User: The target is a CHAP domain-containing protein from Amycolatopsis, possibly just one domain of it, and the binder is a 65-residue minibinder.

Target sequence: MRHALRFCGILLTLSAALVATPANAAQAPAVNRYAPGECTWWASARRAEVGRPIPQVWGNAKTWDDFARRDGYAVDQTPAVGAIMQSDAGSLGHVAVVETVDADGRWQVSEMNQVAWNVVSYRTFTAAQAASYDFIH

Starting binder: MILRFKFEPNRLARKTLKSGVIVSAFRIGDRVMIAVWDPKTKTSIQATGDDDADDDIEVEVEDDD

Computed backbone of the complex, before any changes:
């Protein structure tokens, strides 16, 4: 089966190698208005993939906790799978997506632009380190 | 045109088209996300599918003139 995407005058067709899914989550295209290659883009894309999309208008990562609260999302200090880790550090802030939380309270994120523009990487944190971040659910 | 992406573990695969559009592939466990970025409009679309083969990821791109 082929999926076809039309965007910017380009027709994309996904190969059969990407398609054999018996009952998995949606493969439908999702529009992402956050800046390409940035941490905000990745968090938006990952949320859409796990079926928990966010508004496309939250701006720089530094303001995401405020906009998330305004838009009715729970924001707290607790990492959970699928939550957005938000930090005010640096001039524009940073966001990542929690991928795992293990039994001893360590938590792992996926993120973009932590290492370099447009590069996905992973970090693991201790339970105590969660106090330094907001988590948007 | 067929874009073929090879993945090394934990590495980005991307290609820039002559138009400036960037097509990227991101491996997430046993799934792959394909993203198309237009730097002129600062907008992208992405789609995700299962990676059920060990082969390279192929994305067919057809330019509308």
């Amino acid at each position: 089966m082929r999926h076809a995407l039309r965007f910017c005058g380009i027709l994309l067709t996904l190969s059969a190698a990407l398609v054999a899914t018996p009952a998995n989550a949606a493969q439908a295209p999702a529009v992402n208005r956050y800046a390409p290659g940035e941490c905000t883009w990745w968090a938006s894309a990952r949320r859409a993939e796990v079926g928990r999309p966010i508004p496309q208008v939250w701006g720089n990562a530094k303001t995401w906790d405020d906009f998330a609260r305004r838009d009715g999302y729970a924001v707290d200090q607790t990492p959970a799978v699928g939550a957005i880790m938000q930090s005010d550090a640096g001039s524009l802030g940073h966001v990542a997506v929690v991928e795992t939380v293990d039994a001893d309270g360590r938590w792992q994120v996926s993120e973009m632009n932590q290492v370099a523009w447009n590069v996905v990487s992973y970090r693991t944190f201790t339970a105590a380190q969660a106090a330094s971040y907001d988590f948007i659910h | 045109m067929i874009l073929r992406f090879k993945f090394e573990p934990n590495r980005l695969a991307r290609k820039t088209l002559k138009s400036g559009v960037i097509v990227s592939a991101f491996r997430i466990g046993d799934r792959v996300m394909i993203a198309v970025w237009d730097p002129k409009t600062k907008t992208s679309i992405q789609a995700t599918g299962d990676d059920d083969a060990d082969d390279d990821i192929e994305v067919e791109v057809e330019d509308d003139d």

What is the site like?

Advisor: It combines a largely hydrophobic N-terminal stretch, a strand and loop from Ala30 to Gly37, a helix bearing Trp41, Trp42 and Glu49, and a segment around Val120. All structures and binding outcomes here are computed, and none has been measured. Each trial changes the incumbent, the best binder so far; the residues contacted always belong to the target.

User: The starting binder has no reliable pose, and so no contacts to go by. How does Phe26→Leu/Thr41→Arg affect the thermodynamic favourability of binding?

Advisor: It is predicted to rise greatly, and this becomes the incumbent. Binder Leu26 rests against target Trp42 and Val120, while binder Arg41 grazes Arg33. Leucine may fit that hydrophobic patch better, but neither change is tested alone.

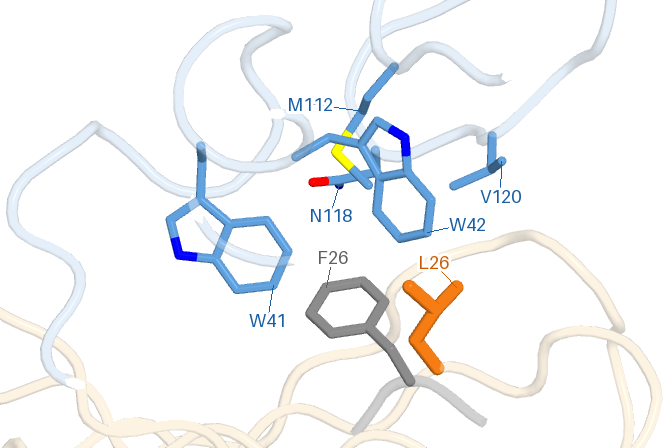
Phe26→Leu near target Trp42 and Val120, with the old side chain gray, the new one orange and target residues blue. These views use one predicted model apiece and draw its polar contacts as dashes; a bond that most other predictions lack is treated as absent in the text.

User: Suppose Ile34→Val/Thr48→His/Asp50→Glu were introduced. Ile34 contacts Leu5 and Phe7, Thr48 hydrogen-bonds to Glu49, and Asp50 grazes Cys8. What would happen to binding?

Advisor: It is predicted to weaken, so the incumbent stays. Val34 meets Leu14 instead, Glu50 brushes Ala17 and Leu18, and His48 lies against Gln27, Ala48 and Glu49. Losing threonine's hydrogen bond may contribute.

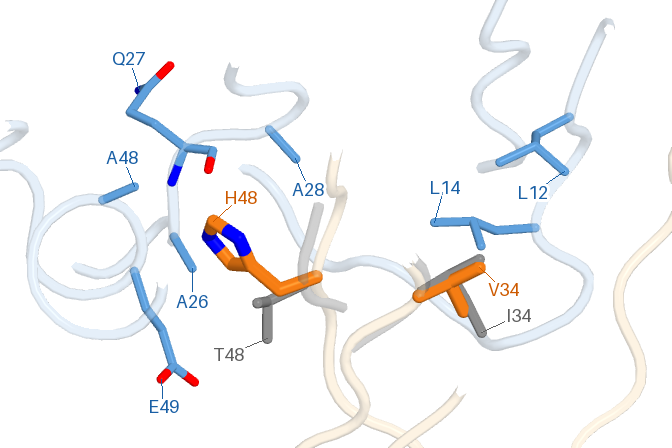
Thr48→His/Ile34→Val near target Leu14, Gln27 and Glu49, with the old binder overlaid on the new pose.

User: Asn10 pairs backbones with Val120; Ser44 does so with Asn32 and also hydrogen-bonds to Trp41. Does Asn10→Met/Ser44→Arg make a weaker binder?

Advisor: Yes, far weaker in the prediction, and it is discarded. No reliable pose remains. Longer side chains may crowd places where the two backbones approach closely.

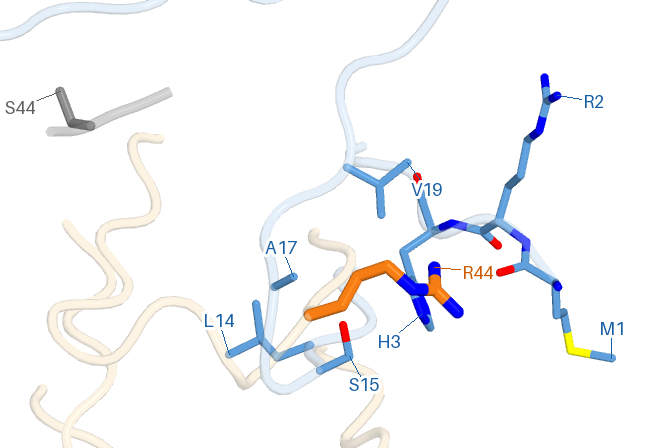
Ser44→Arg overlaid on the earlier pose, with target Arg2, His3 and Leu14.

User: Would Leu26→Pro/Ser44→Ala/Glu62→Pro compromise the binder's hold? Leu26 touches Trp42 and Val120, Ser44 bonds to Asn32 and Trp41, and Glu62 has no consistent partner.

Advisor: Yes, the predicted loss is severe, and the incumbent stands. The variant cannot be placed reliably. Proline lacks a backbone amide hydrogen, so two new prolines in strands plausibly disrupt the binder's sheet.

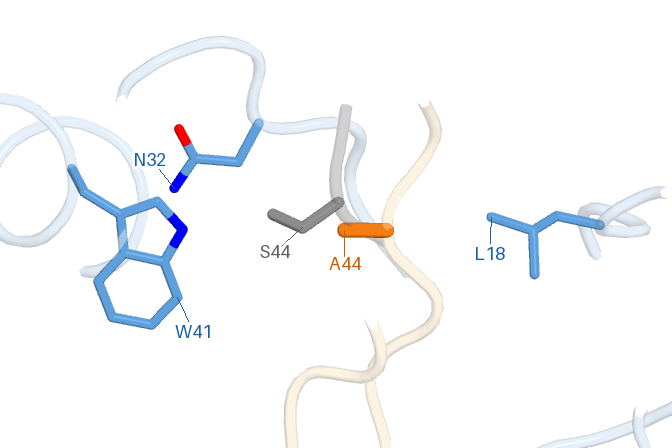
Ser44→Ala overlaid on the earlier pose, with target Asn32 and Trp41.

User: Gln46 pairs backbones with Ala30, touches Ala45 and hydrogen-bonds to Asn32. How does Gln46→Val affect the favourability of binding?

Advisor: It goes up in the prediction, and the change is kept. Val46 retains the backbone bond and leans on Trp41, while binder Met33 moves from Trp41 to Trp42 and Glu49. Valine favours strands and offers the indole ring a nonpolar surface, which probably outweighs the lost hydrogen bond.

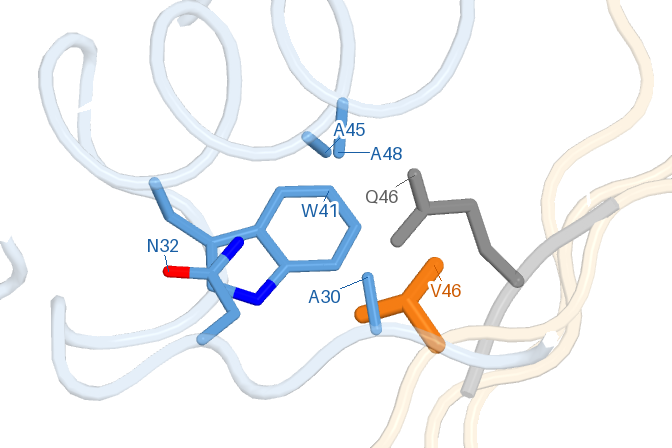
Gln46→Val near target Ala30, Asn32 and Trp41.

User: With Val46 against Trp41 and Asp51 against Ala17, what would Val46→Ser/Asp51→Trp do?

Advisor: Modelled binding weakens greatly, so neither is kept. Ser46 holds the backbone bond to Ala30 but leaves Trp41, and Trp51 meets Leu14, Ser15 and Ala16. Small, polar serine probably covers the ring poorly, though the bulky Trp51 may share the blame.

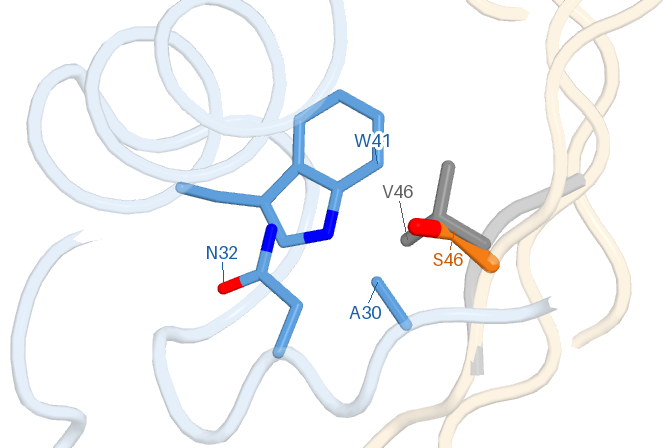
Val46→Ser near target Ala30, Asn32 and Trp41.

User: Asn10 pairs with Val120, while Asp64 forms a salt bridge with Arg6 and a backbone bond with Gly9. Is Asn10→Val/Asp64→Trp a weaker binder?

Advisor: Yes, it is predicted to be far weaker and is dropped. It has no dependable pose. Asparagine can adopt loop conformations that valine disfavours, which is one possible cause.

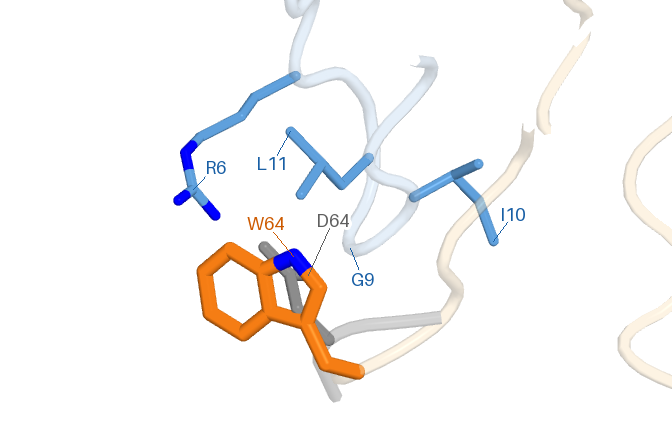
Asp64→Trp overlaid on the earlier pose, with target Arg6, Gly9 and Leu11.

User: Would Asn10→Thr/Lys42→Gly compromise the hold? Asn10 sits on Val120, and Lys42 only brushes Arg33.

Advisor: Yes, the computed hold is much poorer, and the incumbent remains. Again no trustworthy pose emerges. Threonine may distort the loop, or flexible glycine may loosen its strand.

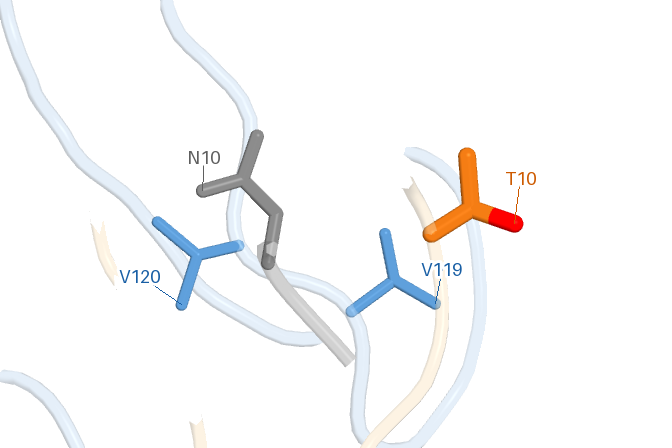
Asn10→Thr overlaid on the earlier pose, with target Val119 and Val120.

User: Asn10 and Ser44 pair with Val120 and Asn32, respectively. How does favourability respond to Asn10→Arg/Ser44→Thr?

Advisor: It is predicted to fall steeply, so the pair is rejected. The binder sits differently: Arg10 has no lasting contact, and Thr44 touches Val120 and bonds to the backbone of Asn118. The repeated losses suggest that Asn10 helps position the binder, although it never changes alone.

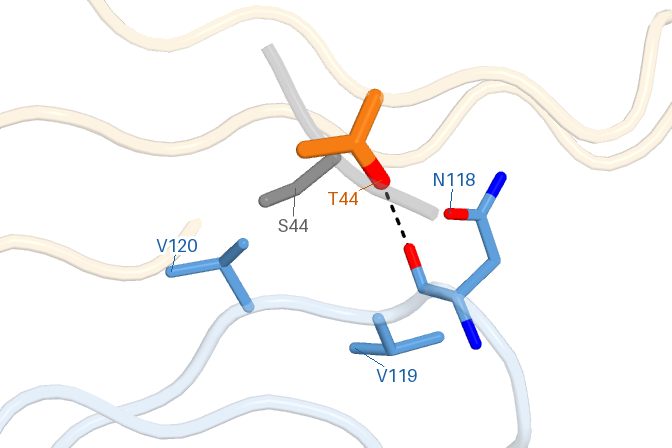
Ser44→Thr near target Asn118 and Val120, with the old binder overlaid on the new pose.

User: Suppose Arg11→Lys/Ile28→Phe/Glu60→Met were introduced. Arg11 touches Val119, Ile28 touches Trp42 and Val120, and Glu60 salt-bridges to Arg2 and pairs with Thr13. What follows?

Advisor: Binding is expected to weaken, and the incumbent stays. Lys11 keeps Val119 and Met60 keeps Thr13, but the salt bridge disappears and Phe28 loses Val120. Either loss could matter.

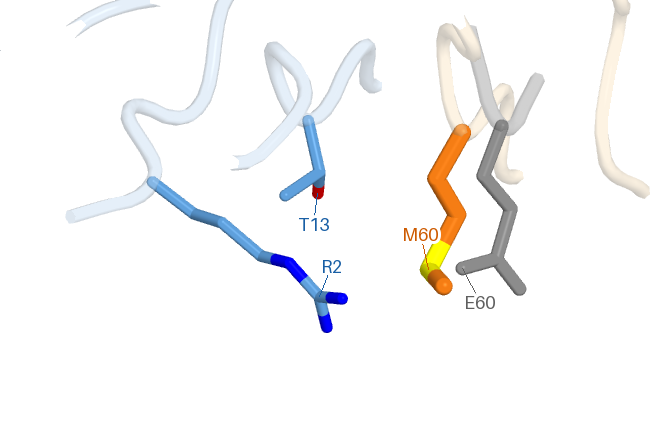
Glu60→Met near target Arg2 and Thr13.

User: Leu12 contacts Pro36 and Asn118, and Ile28 contacts Trp42 and Val120. Does Leu12→Met/Ile28→Val make a weaker binder?

Advisor: Not weaker; it is predicted to be stronger and becomes the incumbent. Met12 keeps leucine's partners and also reaches Trp41 and Met112. Val28 preserves its contacts, and binder Ala35 gains Trp41. Flexible methionine may fill the hydrophobic recess better, though valine could contribute too.

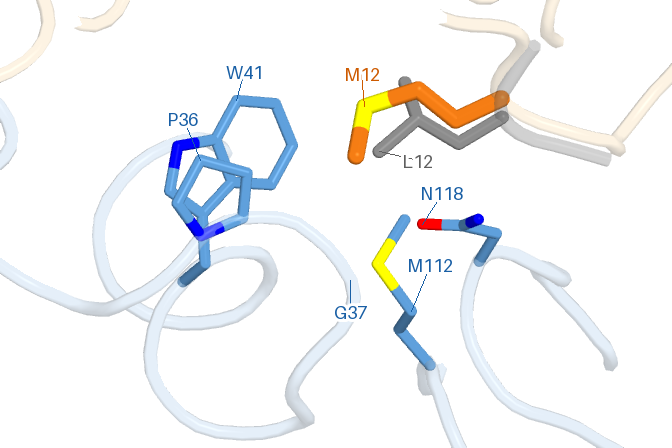
Leu12→Met near target Pro36, Trp41, Met112 and Asn118.

User: Asp30 has no consistent partner, and Asp63 skims Gly9 and Ile10. Would Asp30→Arg/Asp63→Val compromise the hold?

Advisor: Yes, greatly, according to the prediction, so both are dropped. Arg30 finds no partner, Val63 skims Gly9, and binder Met12 loses Pro36. These small differences do not explain so large a decline.

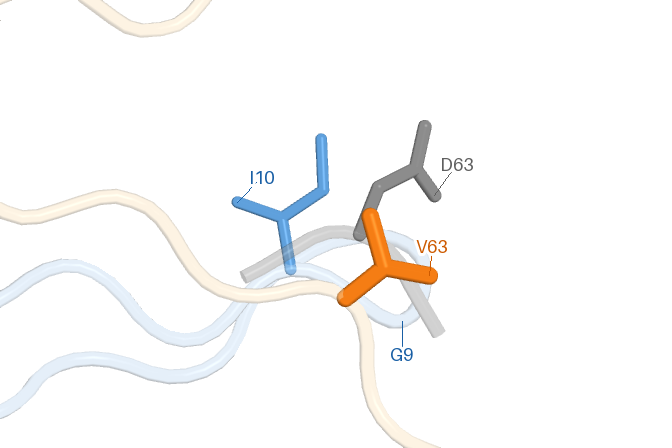
Asp63→Val near target Gly9 and Ile10.

User: How is favourability affected by Gly49→Ile/Asp51→Val/Ala53→Ser? Gly49 grazes Ala26, Asp51 rests on Ala16, and Ala53 makes no regular contact.

Advisor: Computed favourability goes down, leaving the incumbent in place. Ile49 only brushes Leu14, Leu18 and Ala26, neither Val51 nor Ser53 engages, and binder Met12 loses Pro36. The added hydrophobic surface apparently finds little to bury itself against.

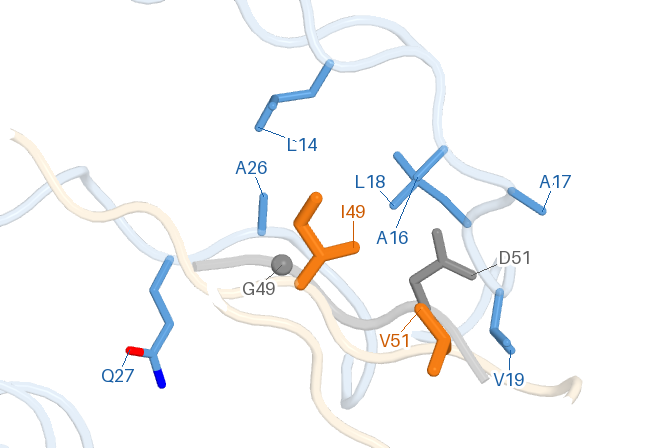
Gly49→Ile/Asp51→Val near target Leu14, Ala16, Leu18 and Ala26.

User: What would happen with Asp63→Val alone, given the aspartate's light contact with Gly9 and Ile10?

Advisor: Binding is predicted to weaken, so aspartate stays. The pose shifts, Val63 has no stable partner, and binder Met12 and Val21 lose Pro36 and Ile10, respectively. Aspartate may support the pose indirectly. The larger loss alongside Asp30→Arg suggests that the arginine adds harm there.

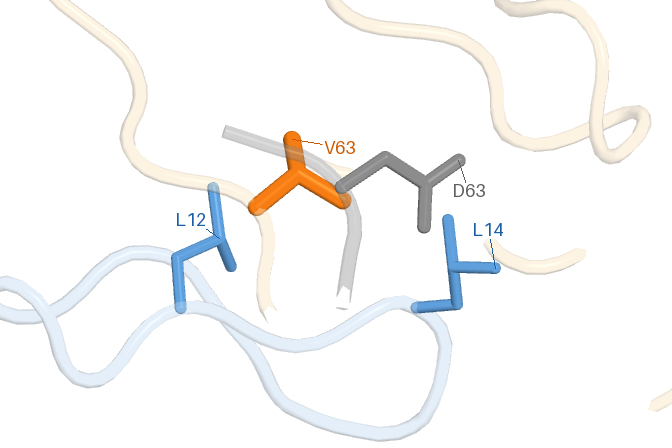
Asp63→Val with target Leu12 and Leu14, the old binder overlaid on the new pose.

User: Arg14 hydrogen-bonds to Pro36 and Asn118 and lies on Trp117, Thr43 hydrogen-bonds to Arg33, and Ala53 is unengaged. Does Arg14→Ser/Thr43→Val/Ala53→Ser weaken the binder?

Advisor: No, modelled binding is stronger, and all three carry forward. Val43 nestles against Phe7 and Arg33, Ser14 grazes Asn118, and Ser53 stays free. Binder Met12 and Arg41 gain backbone hydrogen bonds to Asn118 and Arg33, respectively. Nonpolar contact with Phe7 or a less crowded loop could help, but the credit cannot be divided.

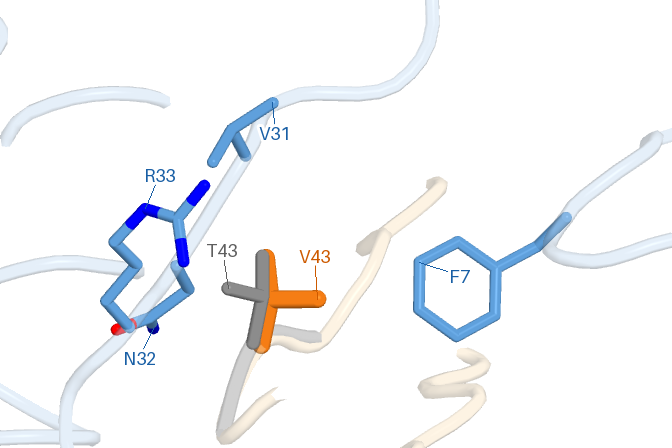
Thr43→Val near target Phe7 and Arg33.

User: Ile45 touches Phe7 and Val31, and Val46 touches Trp41 while pairing with Ala30. Would Ile45→Tyr/Val46→Met compromise the hold?

Advisor: Yes, it is expected to loosen, and the incumbent stands. In a shifted pose, Tyr45 trades Phe7 for Leu14 and Val19, Met46 spreads onto Asn32 and Ala45, and binder Met33 loses Trp42. Larger side chains may displace a strand that already fits closely.

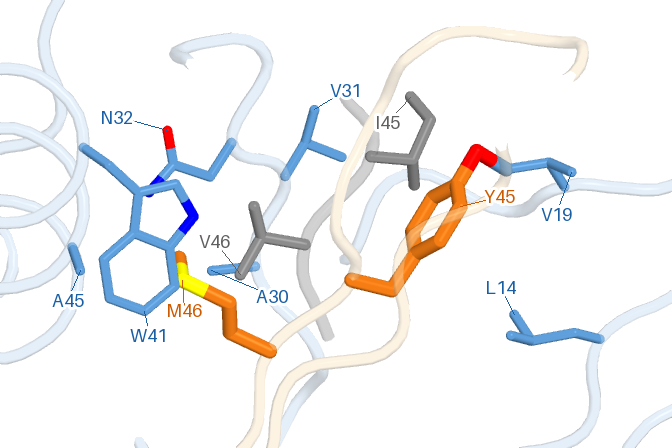
Ile45→Tyr/Val46→Met near target Leu14, Val31 and Trp41.

User: Lys42 brushes Arg33, and Ala47 brushes Leu5. How does Lys42→Gln/Ala47→Leu affect favourability?

Advisor: It is essentially unaffected in the prediction, so the incumbent remains. Gln42 still brushes Arg33, and Leu47 reaches Leu5, Leu14 and Pro29. Binder Ile34 loses Leu14, so one hydrophobic contact may simply replace another.

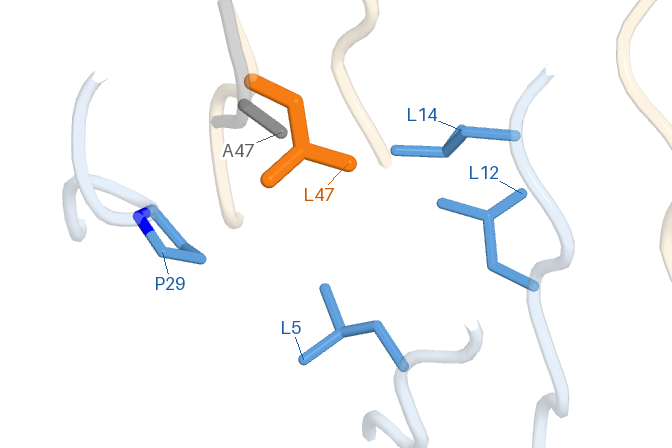
Ala47→Leu near target Leu5, Leu14 and Pro29.

User: Suppose Leu26→Ile/Val36→Met were introduced, where Leu26 contacts Trp42 and Val120, and Val36 contacts Phe7 and Leu12. What happens?

Advisor: Predicted binding hardly differs, and neither is adopted. The pose shifts: Met36 leaves Phe7 and adds His3, Leu5, Thr13 and Leu14, while Ile26 keeps only Val120. Gains and losses plausibly cancel.

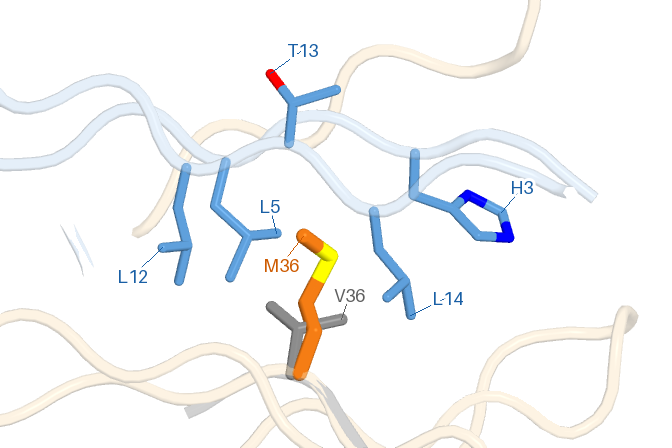
Val36→Met near target His3, Leu5 and Leu12, with the old binder overlaid on the new pose.

User: Asp55 has no regular partner, while Asp64 salt-bridges to Arg6 and pairs with Gly9. Does Asp55→Lys/Asp64→Leu make a weaker binder?

Advisor: Not weaker, just about equivalent in the prediction, so the incumbent stays. Lys55 remains free. Leu64 keeps the backbone bond and lies against Arg6, Gly9 and Leu11, perhaps offsetting the lost salt bridge.

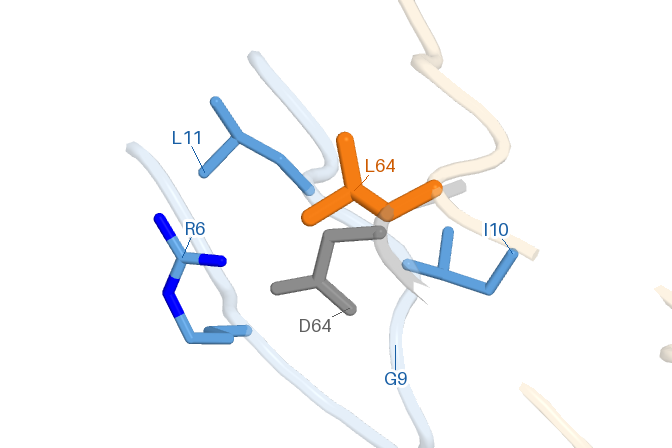
Asp64→Leu near target Arg6, Gly9 and Leu11.

User: Which design is best overall?

Advisor: The one carrying Leu12→Met/Arg14→Ser/Phe26→Leu/Ile28→Val/Thr41→Arg/Thr43→Val/Gln46→Val/Ala53→Ser. It is predicted to bind far better than the start, with a confidently modelled interface.

Final sequence: MILRFKFEPNRMASKTLKSGVIVSALRVGDRVMIAVWDPKRKVSIVATGDDDSDDDIEVEVEDDD

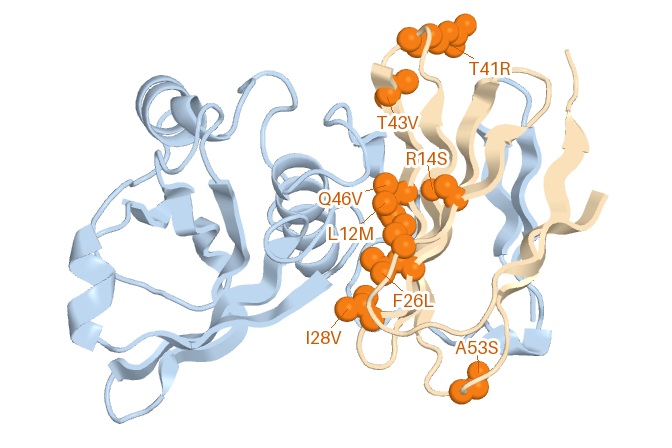
The whole final complex, with the target pale blue, the binder pale orange and side chains that differ from the start as orange spheres.

User: What does this target want from a binder?

Advisor: The predictions favour backbone pairing in three places. Binder Asn10 and Met12 pair with target Val120 and Asn118; binder Ser44 and Val46 with target Asn32 and Ala30; and binder Glu60, Glu62 and Asp64 with target Thr13, Leu11 and Gly9.

Around those bonds, they favour moderately sized nonpolar side chains. Binder Val46 against target Trp41 is the one gain isolated to a single change. Combined changes support flexible Met12 reaching target Trp41 and Met112, aliphatic residues at binder positions 26 and 28 by target Trp42 and Val120, and binder Val43 on target Phe7. Among polar residues, they favour retaining binder Asn10 and Ser44, along with Thr48 by target Glu49 and Glu60 opposite target Arg2. The salt bridge from binder Asp64 appears replaceable.

The predictions argue against prolines in the binder's strands, extra bulk at positions 45 and 46 together, and serine at 46, although each of those lessons comes from combined changes. They also disfavour valine at 63, even though the aspartate there scarcely meets the target.